The starting design was a nanobody that sat against a bacterial STAS domain-containing protein, making contact mainly through its framework and its long CDR3 loop. All structures and binding changes described here were predicted by computation, not observed in experiments. Numbering runs sequentially along each chain and follows no antibody scheme.

Target sequence: MSNFTINTEKSADIFIVRSNGYLDENGGAAVFSAVNKELPAGCNKVILNLKESPVINSQGIAQIIELSEIIVDEKGGELAFVGLSDLTYGVFKMVGLLQMGNPFESETEAIEAMRQ

Starting nanobody: EVQLVESGGGVVQPGRSLRLSCAASGFSISDNEMHWVRQAPGKGLEWIGNIDPGGSASYNPSLKSLVTISRDDSTNTLYLQMNSLRAEDTAIYYCARKVVILRPGRGIDKVEVYWGKGTLVTVSS

Here is the predicted structure of the unmutated complex.
Amino acid sequence: MSNFTINTEKSADIFIVRSNGYLDENGGAAVFSAVNKELPAGCNKVILNLKESPVINSQGIAQIIELSEIIVDEKGGELAFVGLSDLTYGVFKMVGLLQMGNPFESETEAIEAMRQ
Amino acid sequence: EVQLVESGGGVVQPGRSLRLSCAASGFSISDNEMHWVRQAPGKGLEWIGNIDPGGSASYNPSLKSLVTISRDDSTNTLYLQMNSLRAEDTAIYYCARKVVILRPGRGIDKVEVYWGKGTLVTVSS
């Protein structure tokens, strides 16, 4: 039984993914799959709102890294993280994710930064 | 073959101290940024701290007064000293090697992290 959920939204030229639940291997794969299936053609600005996913393990981290490399390195896009818990922030910094995507406290702040 | 093997875990009473070891092979610990990370049951990963090649250590501010990271270059071993252990320090403790791979012409360097298998510390009366 899985209680991991994802909500997606396109806001102009920005694709927003909102997760709820534990970012383990399965949760991370779900986020990865949602972006690969639903990212609009020509859209390369992505927000990962992880406010409702304050808990992540090493396998979830690996999935987020792979996704981030696809968005930023392969597609030449932009990535933002919203709502990182203090614990998640520390690990994201350690593994280099904050070099790939900028952290924000809200989607509004992330959207404003990505439209400049 | 690159390997990181943590040891020194076990059951320990609150208030006691414990030193964890991470034996490295296949690379020199003194040439790498080495980290300790933990995960309590049902919780997310928590970064504890690191030691850089120059021997300078940095720590999670919430844990800074309780932990010390050191290394022994002659045995290629990383250490985590933990003091005044509490029940909330119960976790699997991992050592990790952080590697930055330069990508000339690609814009962003790649970061890879190699994890050990972990050692369990249970703080219980």

The binder's His35, Val37, Trp47, Lys98 and Trp115 gathered around the target's Met94, with Val111 and Val113 resting on the adjacent target residue, Val95. In the framework, Leu45 shared a backbone hydrogen bond with target Ile56, Gln39 hydrogen-bonded to target Tyr22, and Glu46 lay against target Leu87. Farther out, CDR3 reached the helix carrying the target's Val72 and Asp73.

The first step, R103P in the binder's CDR3, left computed binding about level, and the start remained the running best. Arg103 had formed a salt bridge with target Asp73, whereas proline made no lasting contact. The binder's Lys110 took up a bridge to the same aspartate, which may have offset the loss.

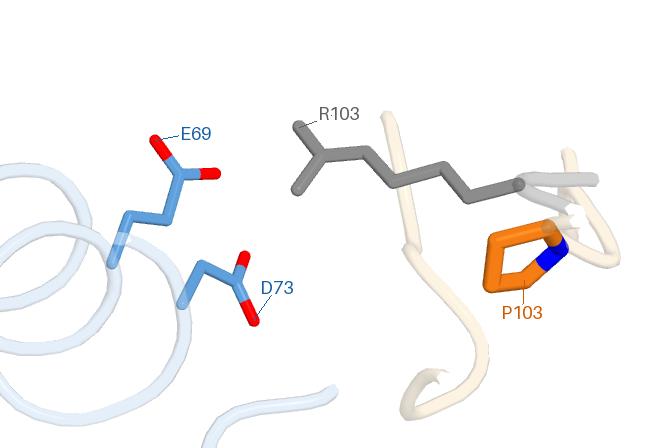
R103P is shown with target Glu69 and Asp73, with the old side chain in gray, the new in orange and target residues in blue. The close-ups each come from a single predicted structure, whose polar contacts are dashed; the text goes by what most predictions agree on, which may be fewer bonds.

With V111G, also in CDR3, predicted affinity decreased. Valine had rested against target Val95 and Gly96, and the glycine variant could not be placed reliably. Removing the side chain probably cost nonpolar contact and loosened the loop, and Val111 was retained.

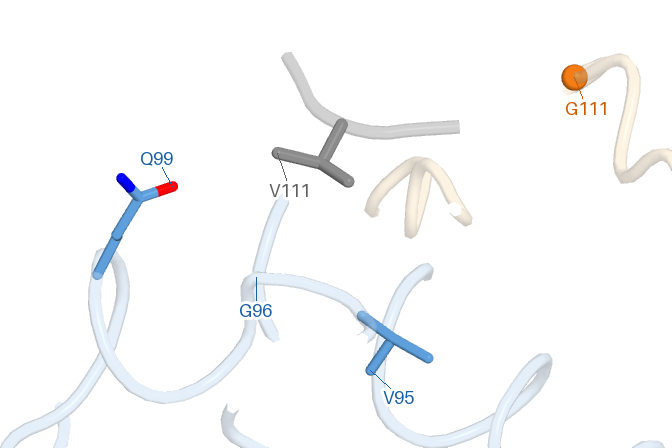
V111G is laid onto the earlier design's pose beside target Val95, Gly96 and Gln99.

Next door, K110R underperformed in silico and was dropped. Lys110 had only grazed target Glu69, and the arginine variant had no dependable placement. Both side chains are positive, and the contacts did not explain the difference.

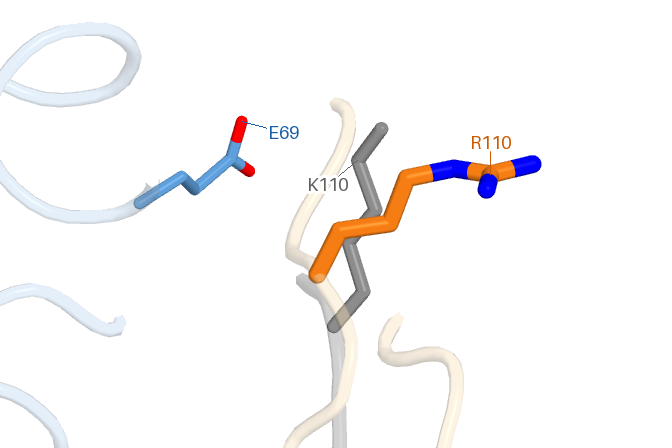
K110R is shown with target Glu69.

The CDR3 change E112R sent computed binding up and became part of the running best. Glu112 had held no stable contact, but arginine formed a salt bridge with target Glu69. Reversing the charge plausibly suited this acidic helix. Elsewhere, the binder's Trp115 gained contact with target Ser58, while its Val111 lost contact with target Gly96.

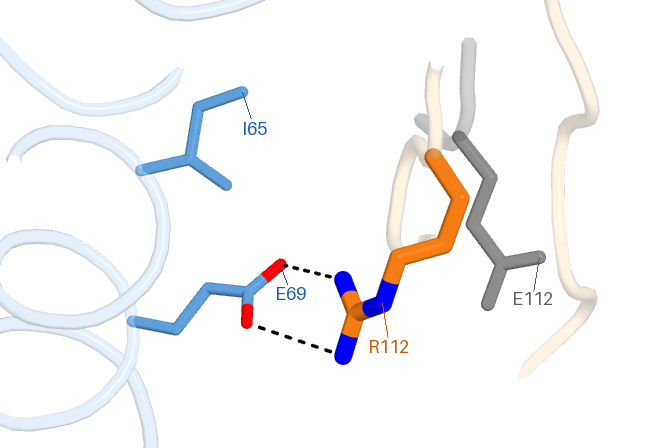
E112R is shown with target Ile65 and Glu69.

K110Q and V113M came together in CDR3, and predicted affinity increased greatly, so both were carried forward. Lys110 had by then been salt-bridged to target Glu69, and glutamine stayed against that residue without the charge pairing. Methionine, longer and more flexible than valine, kept the contact with target Val95. The binder's Ile108 also reached target Asp73, and the backbone of Val111 hydrogen-bonded to Glu69. The loop may have seated more closely, but neither change could be credited alone.

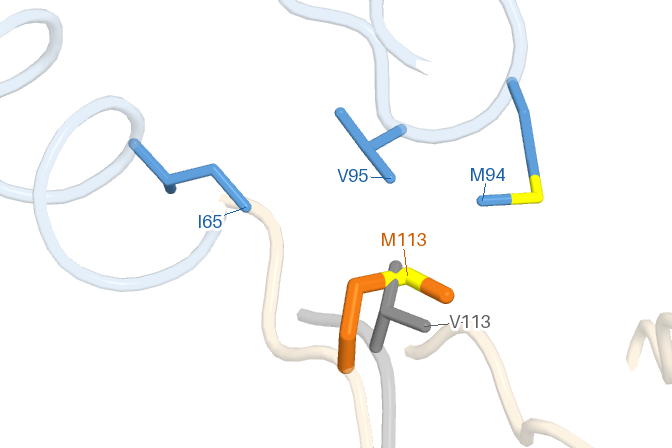
V113M is shown with target Ile65, Met94 and Val95.

In CDR2, P53S outperformed the running best in silico and was kept. Neither proline nor serine touched the target consistently, so the contacts offered no explanation for the gain.

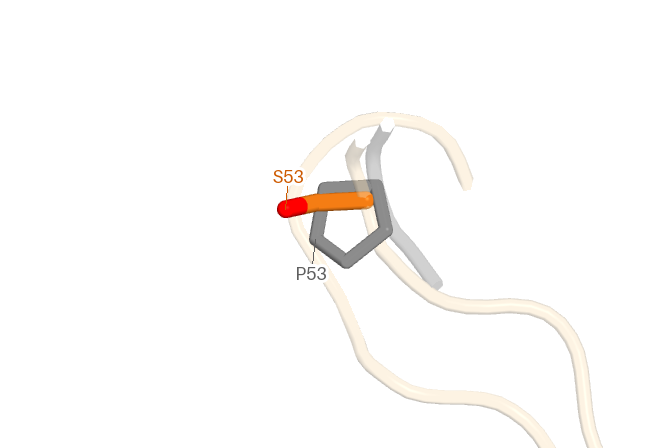
P53S is shown with no target residue near enough to draw.

Back in CDR3, G107K was superior by the score and joined the running best. Where glycine had made no regular contact, lysine lay against target Val72 and hydrogen-bonded to the backbone of Gly77 in the target loop beyond. Its long hydrocarbon stem and terminal amine seemed to suit a site offering both a nonpolar surface and an exposed backbone.

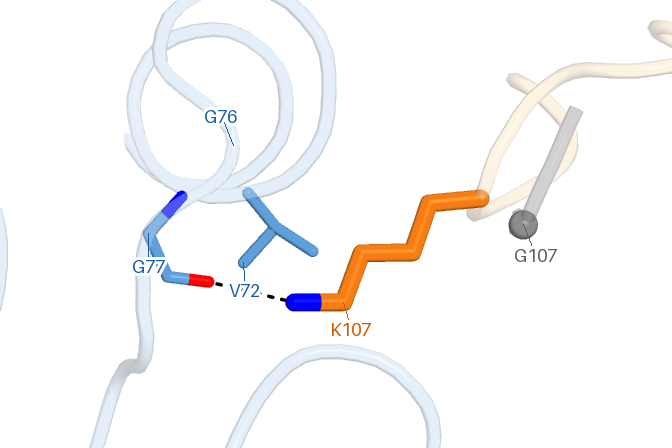
G107K is shown with target Val72, Gly76 and Gly77.

Computed binding went down sharply with the neighbouring change R106N, which was discarded. Arg106 had lain against target Asp73 and formed a salt bridge with it, and the shorter, neutral asparagine did neither. The binder's Ile108 also lost target Glu69 and Met100, and its Gln110 lost Glu69, although Lys98 gained contact with target Met94. This suggested that position 106 helped hold the surrounding loop on the helix.

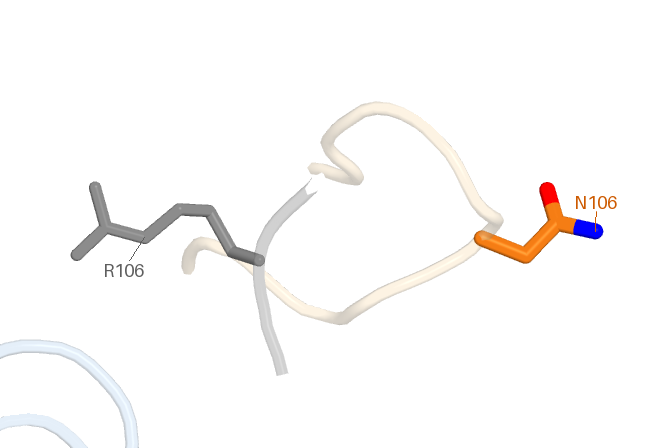
R106N is shown with the old binder laid onto the new pose and no target residue near enough to draw.

V111I made no appreciable difference to predicted affinity, and valine stayed. Isoleucine preserved the backbone hydrogen bond to target Glu69 and added contacts with the target's Ile65, Val95, Gly96 and Met100. Taken with the glycine result, this implied that a branched nonpolar side chain was useful here but that valine was already large enough.

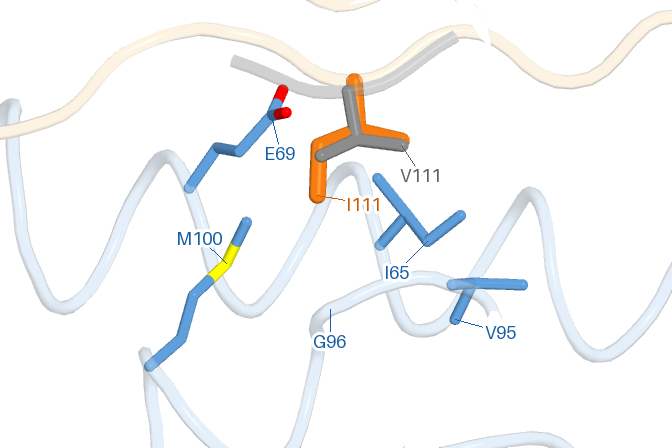
V111I is shown with target Ile65, Glu69, Val95, Gly96 and Met100.

At the base of CDR3, K98F was far inferior by the score and was rejected. Lys98 had hydrogen-bonded to the backbone of target Met94 while leaning on Val95, and the variant had no trustworthy binding position. Phenylalanine cannot donate that bond and its ring may have crowded the site, so nonpolar neighbours did not by themselves make a nonpolar replacement suitable.

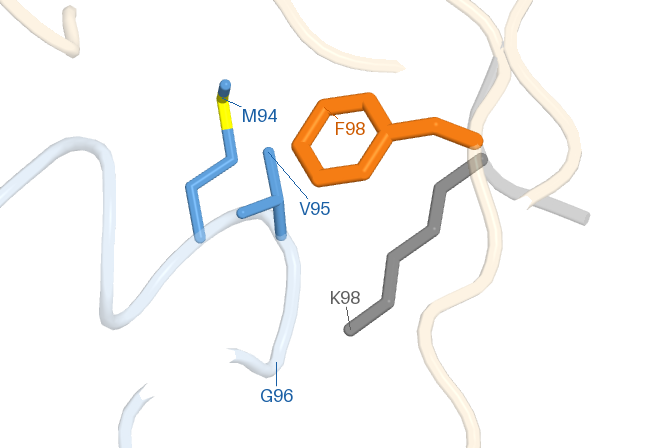
K98F is laid onto the earlier design's pose beside target Met94, Val95 and Gly96.

Predicted affinity decreased with D109E in CDR3, so aspartate remained. Asp109 had only brushed target Glu69 and Met100, and glutamate brushed Glu69 alone. Such faint contacts left the cause unclear.

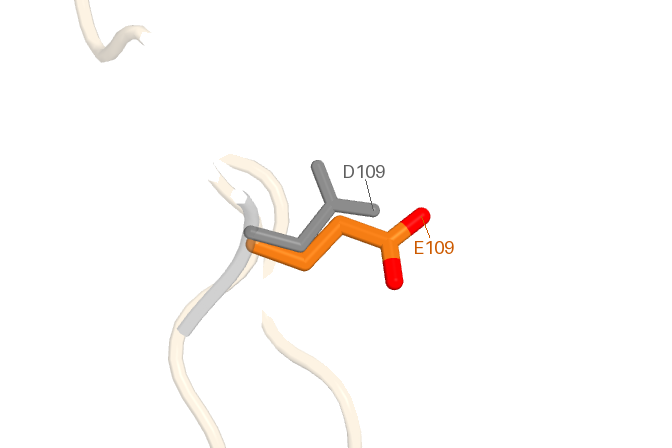
D109E is shown without target residues, as none was close enough.

One position earlier, I108D underperformed by a wide margin in silico and was not kept. Isoleucine had spread across the target's Glu69, Val72, Asp73 and Met100. Aspartate gave up that packing and put a negative charge close to Asp73, where repulsion was likely. The binder's Arg106 lost its salt bridge, and its Gln110 and Lys98 parted from target Glu69 and Val95 respectively. A new contact between framework Leu45 and target Val91 evidently did not compensate.

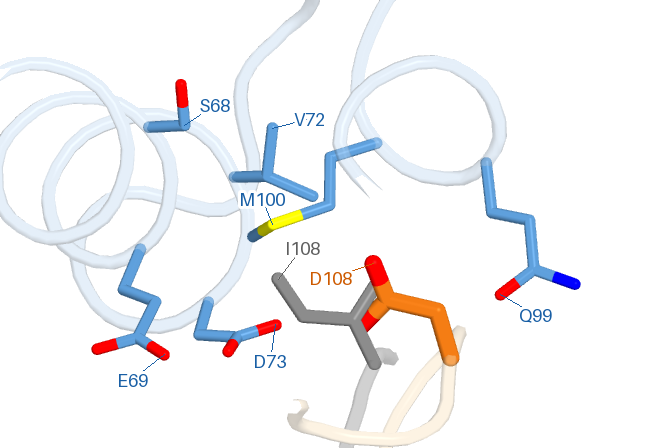
I108D is shown with target Ser68, Glu69, Val72, Asp73, Gln99 and Met100.

R106H roughly matched the running best by the score, and arginine was left in place. Histidine still lay against target Asp73, with a hydrogen bond replacing the salt bridge. Since asparagine had lost this contact altogether, reaching and engaging Asp73 appeared to matter more than carrying a full positive charge.

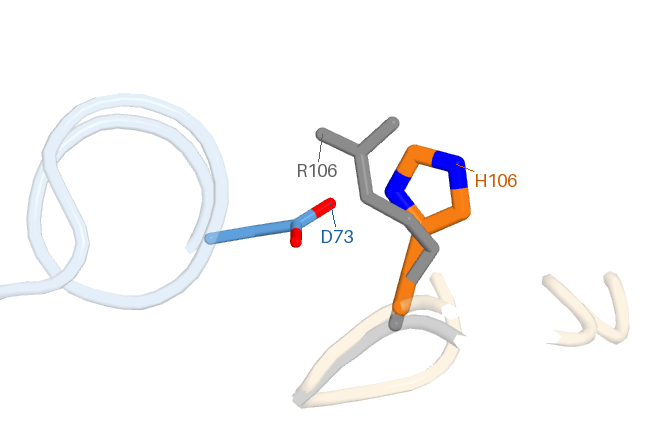
R106H is shown with target Asp73.

When D109N and M113R were combined in CDR3, computed binding went down steeply, and neither was adopted. Asp109 had been at the fringe of the interface, while Met113 had rested on target Val95. The variant could not be positioned with confidence. A charged arginine on that nonpolar patch was a plausible cause, though the step did not separate the two changes.

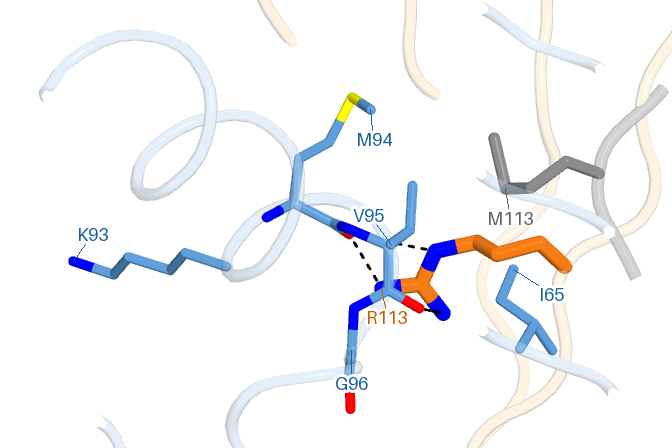
M113R is shown with target Ile65, Lys93, Met94, Val95 and Gly96.

The CDR3 pair R106L and K107Q was inferior by the score, leaving the running best unchanged. Leucine still touched target Asp73 but could form no salt bridge. Gln107 stayed on target Val72 but lacked lysine's bond to Gly77, and the binder's backbone at positions 107 and 108 now hydrogen-bonded to Asp73. The lost side-chain bonds may have outweighed the new ones, with each change's share unknown.

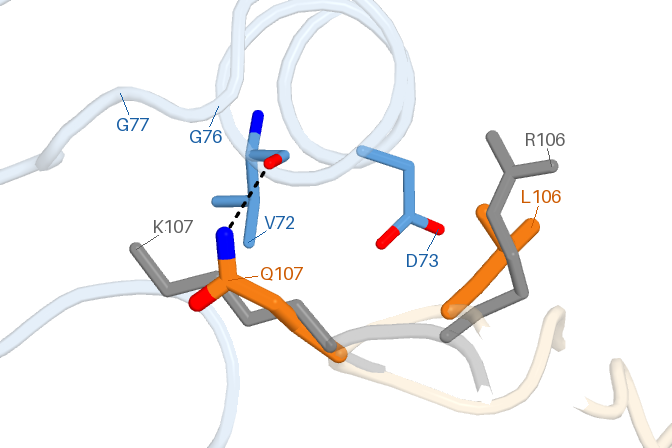
R106L and K107Q are shown with target Val72, Asp73, Gly76 and Gly77.

The best design overall carried P53S, G107K, K110Q, E112R and V113M. It far outperformed the start in silico, and its interface was predicted with confidence.

Best design: EVQLVESGGGVVQPGRSLRLSCAASGFSISDNEMHWVRQAPGKGLEWIGNIDSGGSASYNPSLKSLVTISRDDSTNTLYLQMNSLRAEDTAIYYCARKVVILRPGRKIDQVRMYWGKGTLVTVSS

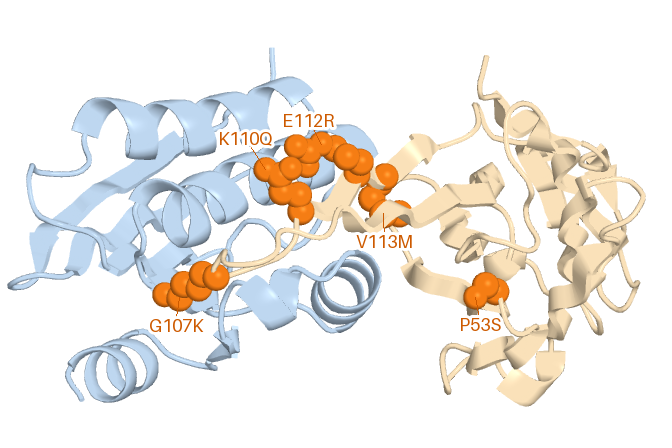
The whole final complex is shown with the target in pale blue, the binder in pale orange and side chains that differ from the start as orange spheres.

Taken together, the predictions favored a binder that covered both the target's nonpolar Met94 and Val95 patch and its acidic helix. At the patch, the binder's His35, Val37, Trp47 and Trp115 enclosed Met94, with Gln39 and Leu45 bonding to nearby target loops, although none of these was varied. The preferred design there had lysine at 98 to bond to the target backbone and a nonpolar residue such as methionine at 113. Along the helix, the predictions favored arginine at 112 for target Glu69, arginine or histidine at 106 for Asp73, lysine at 107 for Val72 and Gly77, and nonpolar isoleucine at 108. Valine or isoleucine served at 111, glutamine was accommodated at 110, and serine was preferred at 53 for no visible reason. The predictions weighed against an acid at 108, phenylalanine at 98, asparagine at 106, glycine at 111 and, less certainly, arginine at 113. Even the charge-preserving changes K110R and D109E were disfavored.